Scientist: The target is chromate reductase: MKILAISGSLREVSSNSLLLRILGNHTPENWSFSLYEDLGSLPIFNPDLEDELTPEAVQSFCHEVAQADAVIISCPEYVRAIPGGLKNSIDWLVSRDEIISKPIALVHASHRGDDMLASLRMVLATVSERFATDIFLRIPLNSMSLEQAESELAQQENIARMIEFLWRLEAFSQAGS

The starting antibody Fv, numbered sequentially along each chain, is: VH: QVQLQESGPGLVKPSETLSLTCTVSGFSVSNNDVHWVRQAPGKGLEWLGVITKSGITFYNTPFTSRLTISVDTSKNQFSLKLSSVTAADTAVYYCARSIMGSLRHWGQGTLVTVSS VL: EIVLTQSPDFQSVTPKEKVTITCRASQSIEAFLHWYQQKPDQSPKLLIKHASTLESGIPSRFSGSGSGTDFTLTINSLEAEDAATYYCQQAFTLLLTFGQGTKLEIK

Every structure and binding outcome here is computed rather than measured.

In the first trial, does heavy-chain G101V hurt binding?

Colleague: Yes, it is predicted to hurt badly. This CDR-H3 glycine only grazes target W167, and with valine the antibody has no reliable placement. There may be no room for a branched side chain.

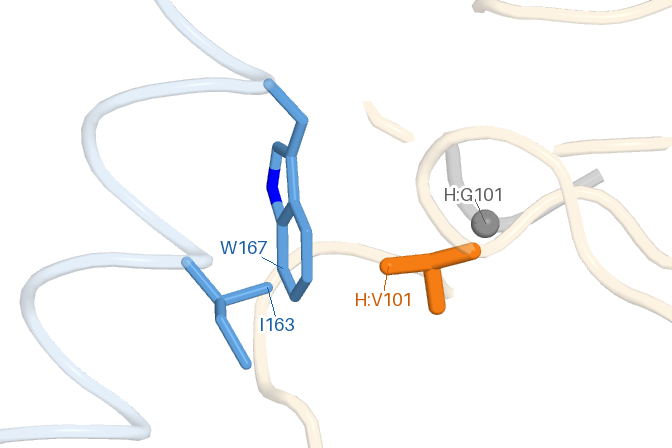
Heavy-chain G101V beside target I163 and W167, with the old residue gray, the new one orange and target residues blue. The close-ups each come from a single predicted structure, whose polar contacts are dashed; the text follows the consensus of the predictions, so the two can differ.

Scientist: Is binding lower or higher after heavy-chain I56T?

Colleague: Much higher, as predicted, so this becomes the working design. In CDR-H2, isoleucine lies against target Q156 and I159. Threonine keeps only I159, while light-chain H50 gains contact with target A171. A smaller, more polar residue may suit this spot, though the contacts hardly explain so large a gain.

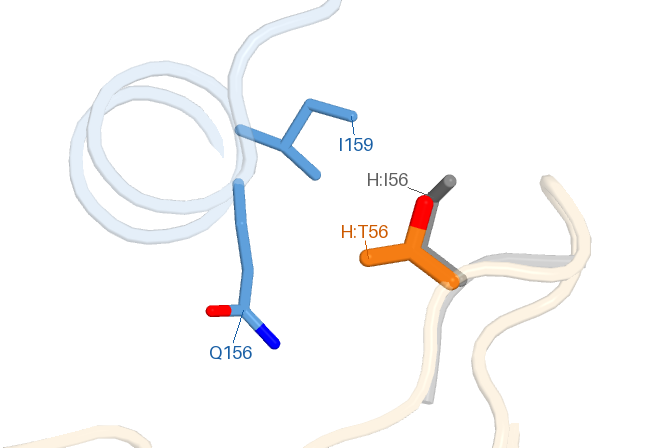
Heavy-chain I56T with target Q156 and I159.

Scientist: Does heavy-chain T56L/light-chain L94W compromise recognition?

Colleague: Yes, predicted recognition suffers severely, and both mutations are dropped. Heavy-chain T56 touches target I159, while light-chain L94, in CDR-L3, nestles against target I163, E164 and W167, with a backbone hydrogen bond to E164. The variant finds no dependable position. Either larger residue could be responsible.

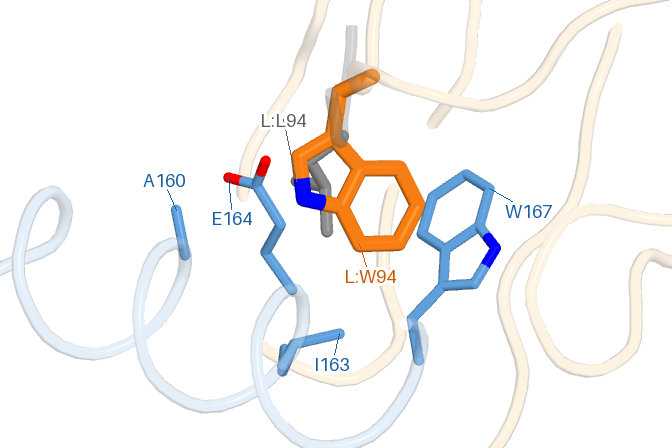
Light-chain L94W with target A160, I163, E164 and W167.

Scientist: What's the effect of heavy-chain M100D on binding?

Colleague: Negative, in the prediction. This CDR-H3 methionine fits against target P28, W31, L166, W167 and E170, a largely hydrophobic patch. Aspartate reaches only E170, whose charge it shares. Lost packing and repulsion probably both count, and methionine stays.

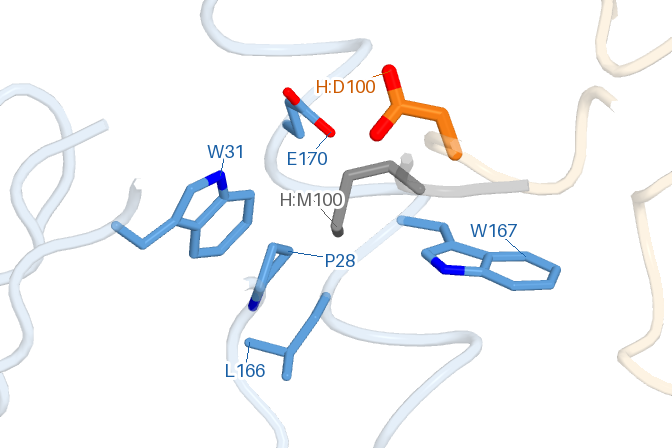
Heavy-chain M100D with target P28, W31, L166, W167 and E170.

Scientist: Does light-chain F92E hurt binding?

Colleague: Yes, modelled binding weakens. The CDR-L3 phenylalanine rests on target R168 and hydrogen-bonds to it through the backbone. Glutamate substitutes a salt bridge, which apparently does not repay those losses, perhaps because burying charge is costly.

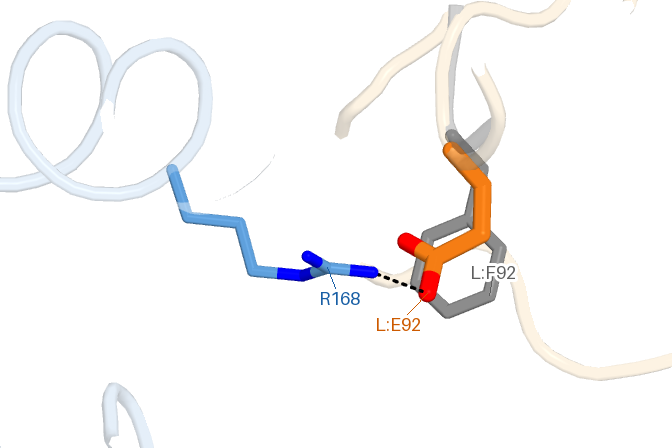
Light-chain F92E with target R168.

Scientist: Is binding lower or higher with light-chain L94K?

Colleague: Predicted to be far lower. Lysine could in principle pair with target E164, but no convincing complex forms. Leucine's nonpolar fit against target I163 and W167 seems to matter more.

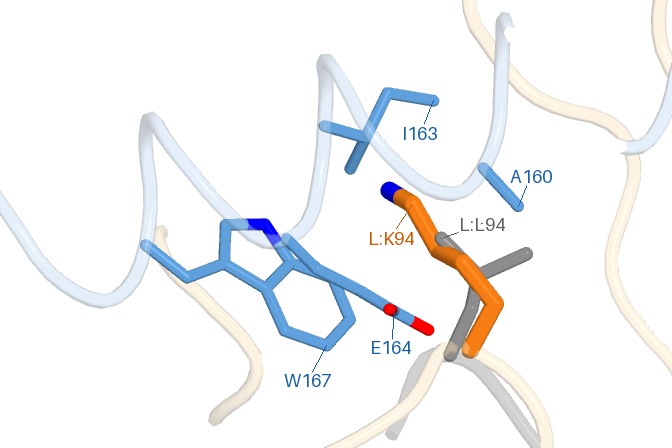
Light-chain L94K, overlaid on the earlier design's pose, with target A160, I163, E164 and W167.

Scientist: Does light-chain A91G compromise recognition?

Colleague: Yes, greatly, by prediction. This CDR-L3 alanine sets its methyl against target W167, which glycine scarcely reaches. Light-chain F92 also loses its hold on target R168, and light-chain L94 its packing on target E164, suggesting a loosened loop. A new salt bridge from light-chain E30 to R168 does not compensate.

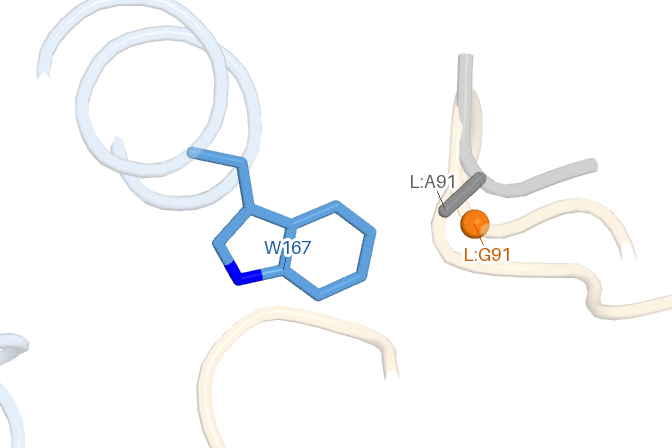
Light-chain A91G with target W167.

Scientist: What's the effect of light-chain A31T/T93R?

Colleague: Positive for predicted binding, and both join the working design. Position 31, in CDR-L1, has no steady target contact either way. In CDR-L3, threonine brushes target E164 and W167, whereas arginine forms a salt bridge with E164, despite approaching the positive target R168. Some packing on target I163 and A171 is lost. The bridge may help, but neither mutation is tested alone.

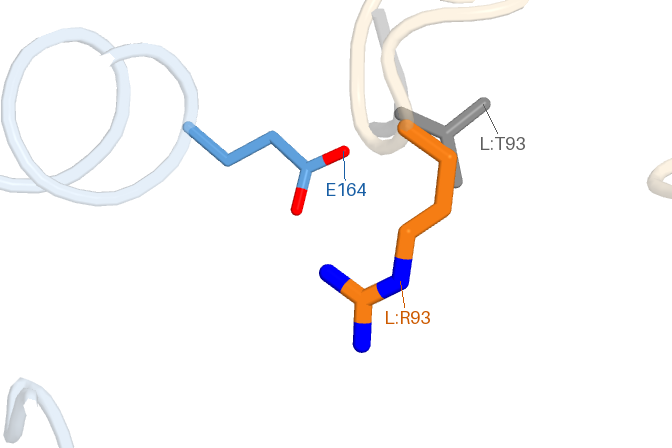
Light-chain T93R with target E164.

Scientist: Does light-chain A91S hurt binding?

Colleague: Yes, computed binding falls sharply. Serine sits against target W167 just as alanine does, so the contacts don't explain it. Possibly a hydroxyl is poorly accommodated beside the ring.

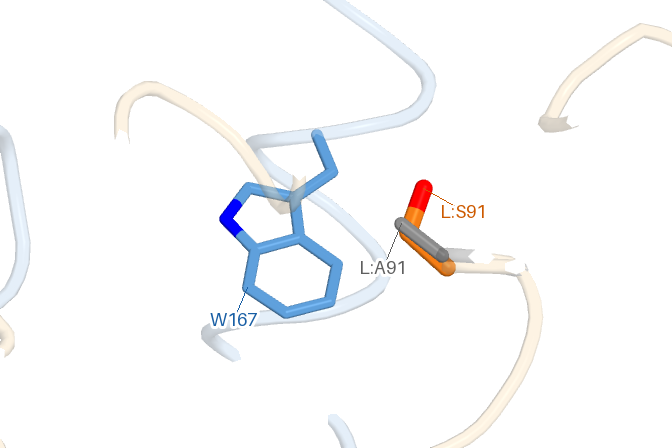
Light-chain A91S with target W167.

Scientist: Is binding lower or higher after light-chain L94R?

Colleague: Far lower, the prediction says. Leucine supplies packing on target W167 and a backbone hydrogen bond to target E164, while arginine leaves the binding arrangement uncertain. As with lysine, a long, charged side chain seems unsuitable.

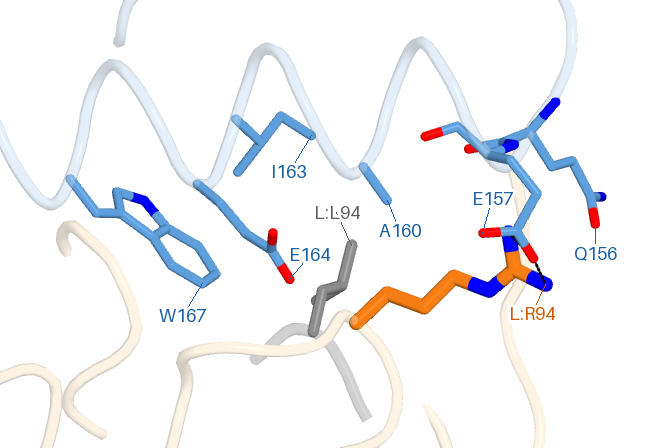
Light-chain L94R with target Q156, E157, A160, I163, E164 and W167.

Scientist: Does heavy-chain R97K/light-chain A91W compromise recognition?

Colleague: Yes, a severe loss is expected. Heavy-chain R97, in CDR-H3, only skims target E29, and light-chain A91 abuts target W167. After both mutations, no trustworthy complex emerges. Tryptophan plausibly crowds W167, but this trial cannot separate the two.

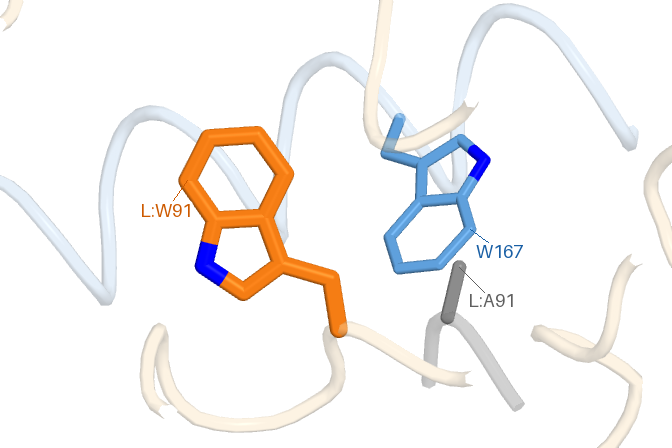
Light-chain A91W with target W167.

Scientist: How does heavy-chain R97N/light-chain E30A affect binding?

Colleague: Negatively, and the predicted drop is large. Neither new residue holds a target contact, so the salt bridge from E30, in CDR-L1, to target R168 disappears. Heavy-chain N32 also loses its hydrogen bond to target E29, and light-chain F32 its contact with target W167. Either mutation could be at fault, and neither is kept.

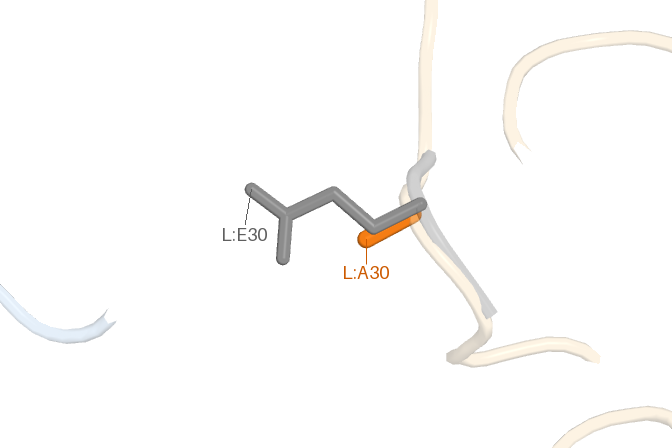
Light-chain E30A, with the old binder overlaid on the new pose and no target residue near enough to draw.

Scientist: Does heavy-chain T57N hurt binding?

Colleague: No, predicted binding is essentially unchanged. Both residues hydrogen-bond to target Q156 through the CDR-H2 backbone, which probably makes the side chain secondary. The working design keeps threonine.

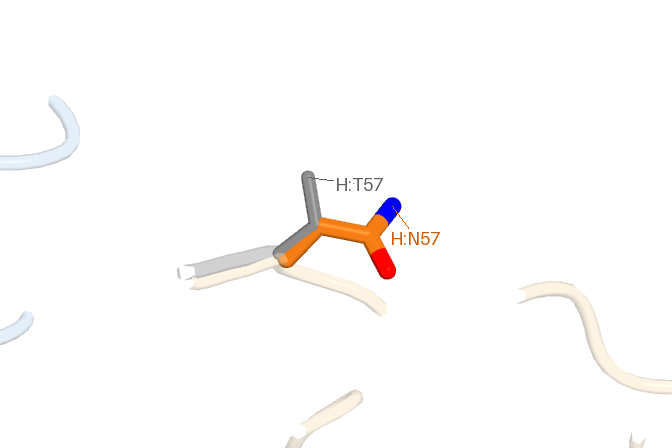
Heavy-chain T57N, with no target residue near enough to draw.

Scientist: Is binding lower or higher after light-chain F32V?

Colleague: Higher, as modelled, so valine enters the working design. This CDR-L1 position gives up target W167 but keeps R168 and A171. Light-chain H50 gains packing and a hydrogen bond with target E170, and heavy-chain K53 bonds to the backbone of target N25, although light-chain R93 loses its salt bridge. The smaller side chain may let the neighboring loop settle closer.

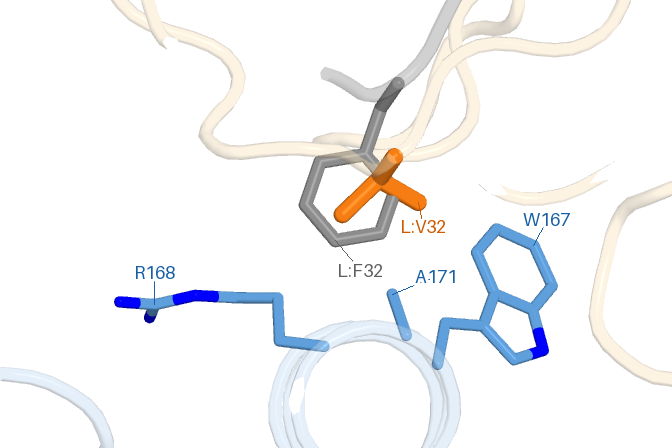
Light-chain F32V with target W167, R168 and A171.

Scientist: Does heavy-chain M100R compromise recognition?

Colleague: Yes, predicted recognition is far poorer. Arginine gains a salt bridge to target E170 and a hydrogen bond to target Q174, but abandons P28, W31 and L166. Light-chain H50 also loses its hydrogen bond to E170. With both charges faring worse, covering the hydrophobic patch looks like methionine's main job.

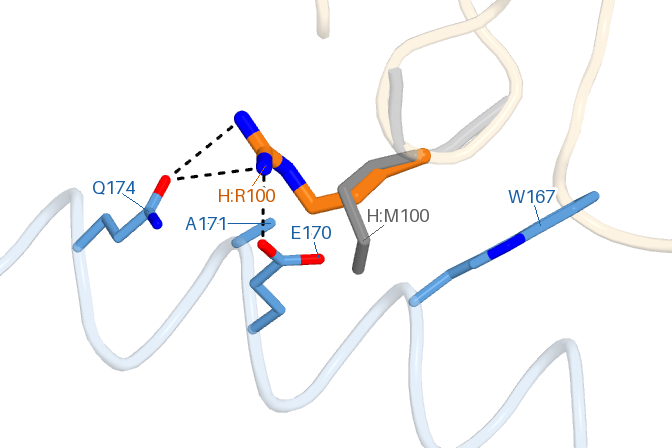
Heavy-chain M100R, with the old binder overlaid on the new pose, beside target W167, E170, A171 and Q174.

Scientist: What's the effect of light-chain F92Q?

Colleague: Neutral, for predicted binding, so phenylalanine stays. Glutamine likewise leans on target R168. Given glutamate's result, that packing seems to matter more than an aromatic ring.

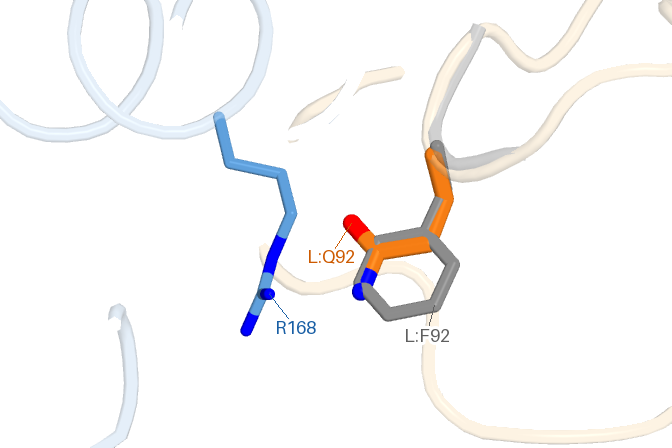
Light-chain F92Q with target R168.

Scientist: Which design ranks highest overall?

Colleague: The one carrying heavy-chain I56T and light-chain A31T/F32V/T93R. It has a confidently modelled interface and is predicted to bind far better than the start: VH: QVQLQESGPGLVKPSETLSLTCTVSGFSVSNNDVHWVRQAPGKGLEWLGVITKSGTTFYNTPFTSRLTISVDTSKNQFSLKLSSVTAADTAVYYCARSIMGSLRHWGQGTLVTVSS VL: EIVLTQSPDFQSVTPKEKVTITCRASQSIETVLHWYQQKPDQSPKLLIKHASTLESGIPSRFSGSGSGTDFTLTINSLEAEDAATYYCQQAFRLLLTFGQGTKLEIK

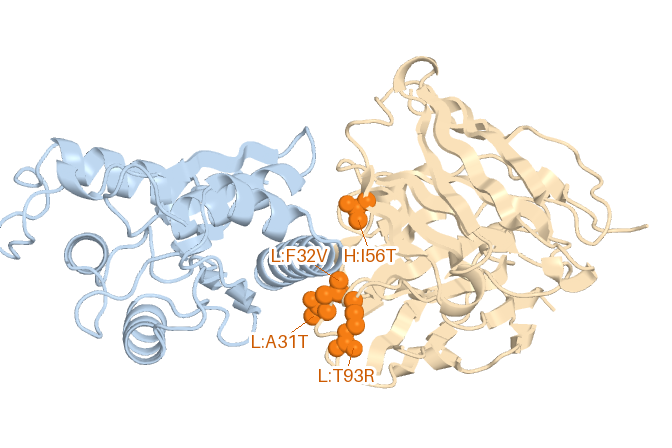
The final complex, with the target pale blue, the binder pale orange and side chains that differ from the start as orange spheres.

Scientist: So what does this target want from a binder?

Colleague: The predictions favor a close, nonpolar fit around W167 on the target's helix: alanine at light-chain 91, leucine at light-chain 94, and methionine at heavy-chain 100 reaching target P28, W31 and L166. Glycine is preferred to valine at heavy-chain 101. Light-chain L96 also meets W167 but is untested.

Around that core, they favor the smaller heavy-chain T56 near target I159, light-chain V32 near target A171, and an uncharged light-chain 92 lying along target R168. Light-chain E30, K49 and H50 add polar contacts to target R168 and E170, though their individual worth is unknown.

They argue against charge at heavy-chain 100 or light-chain 94, and against even small changes at light-chain 91. Here, a salt bridge gained at the expense of packing is predicted to be a poor trade.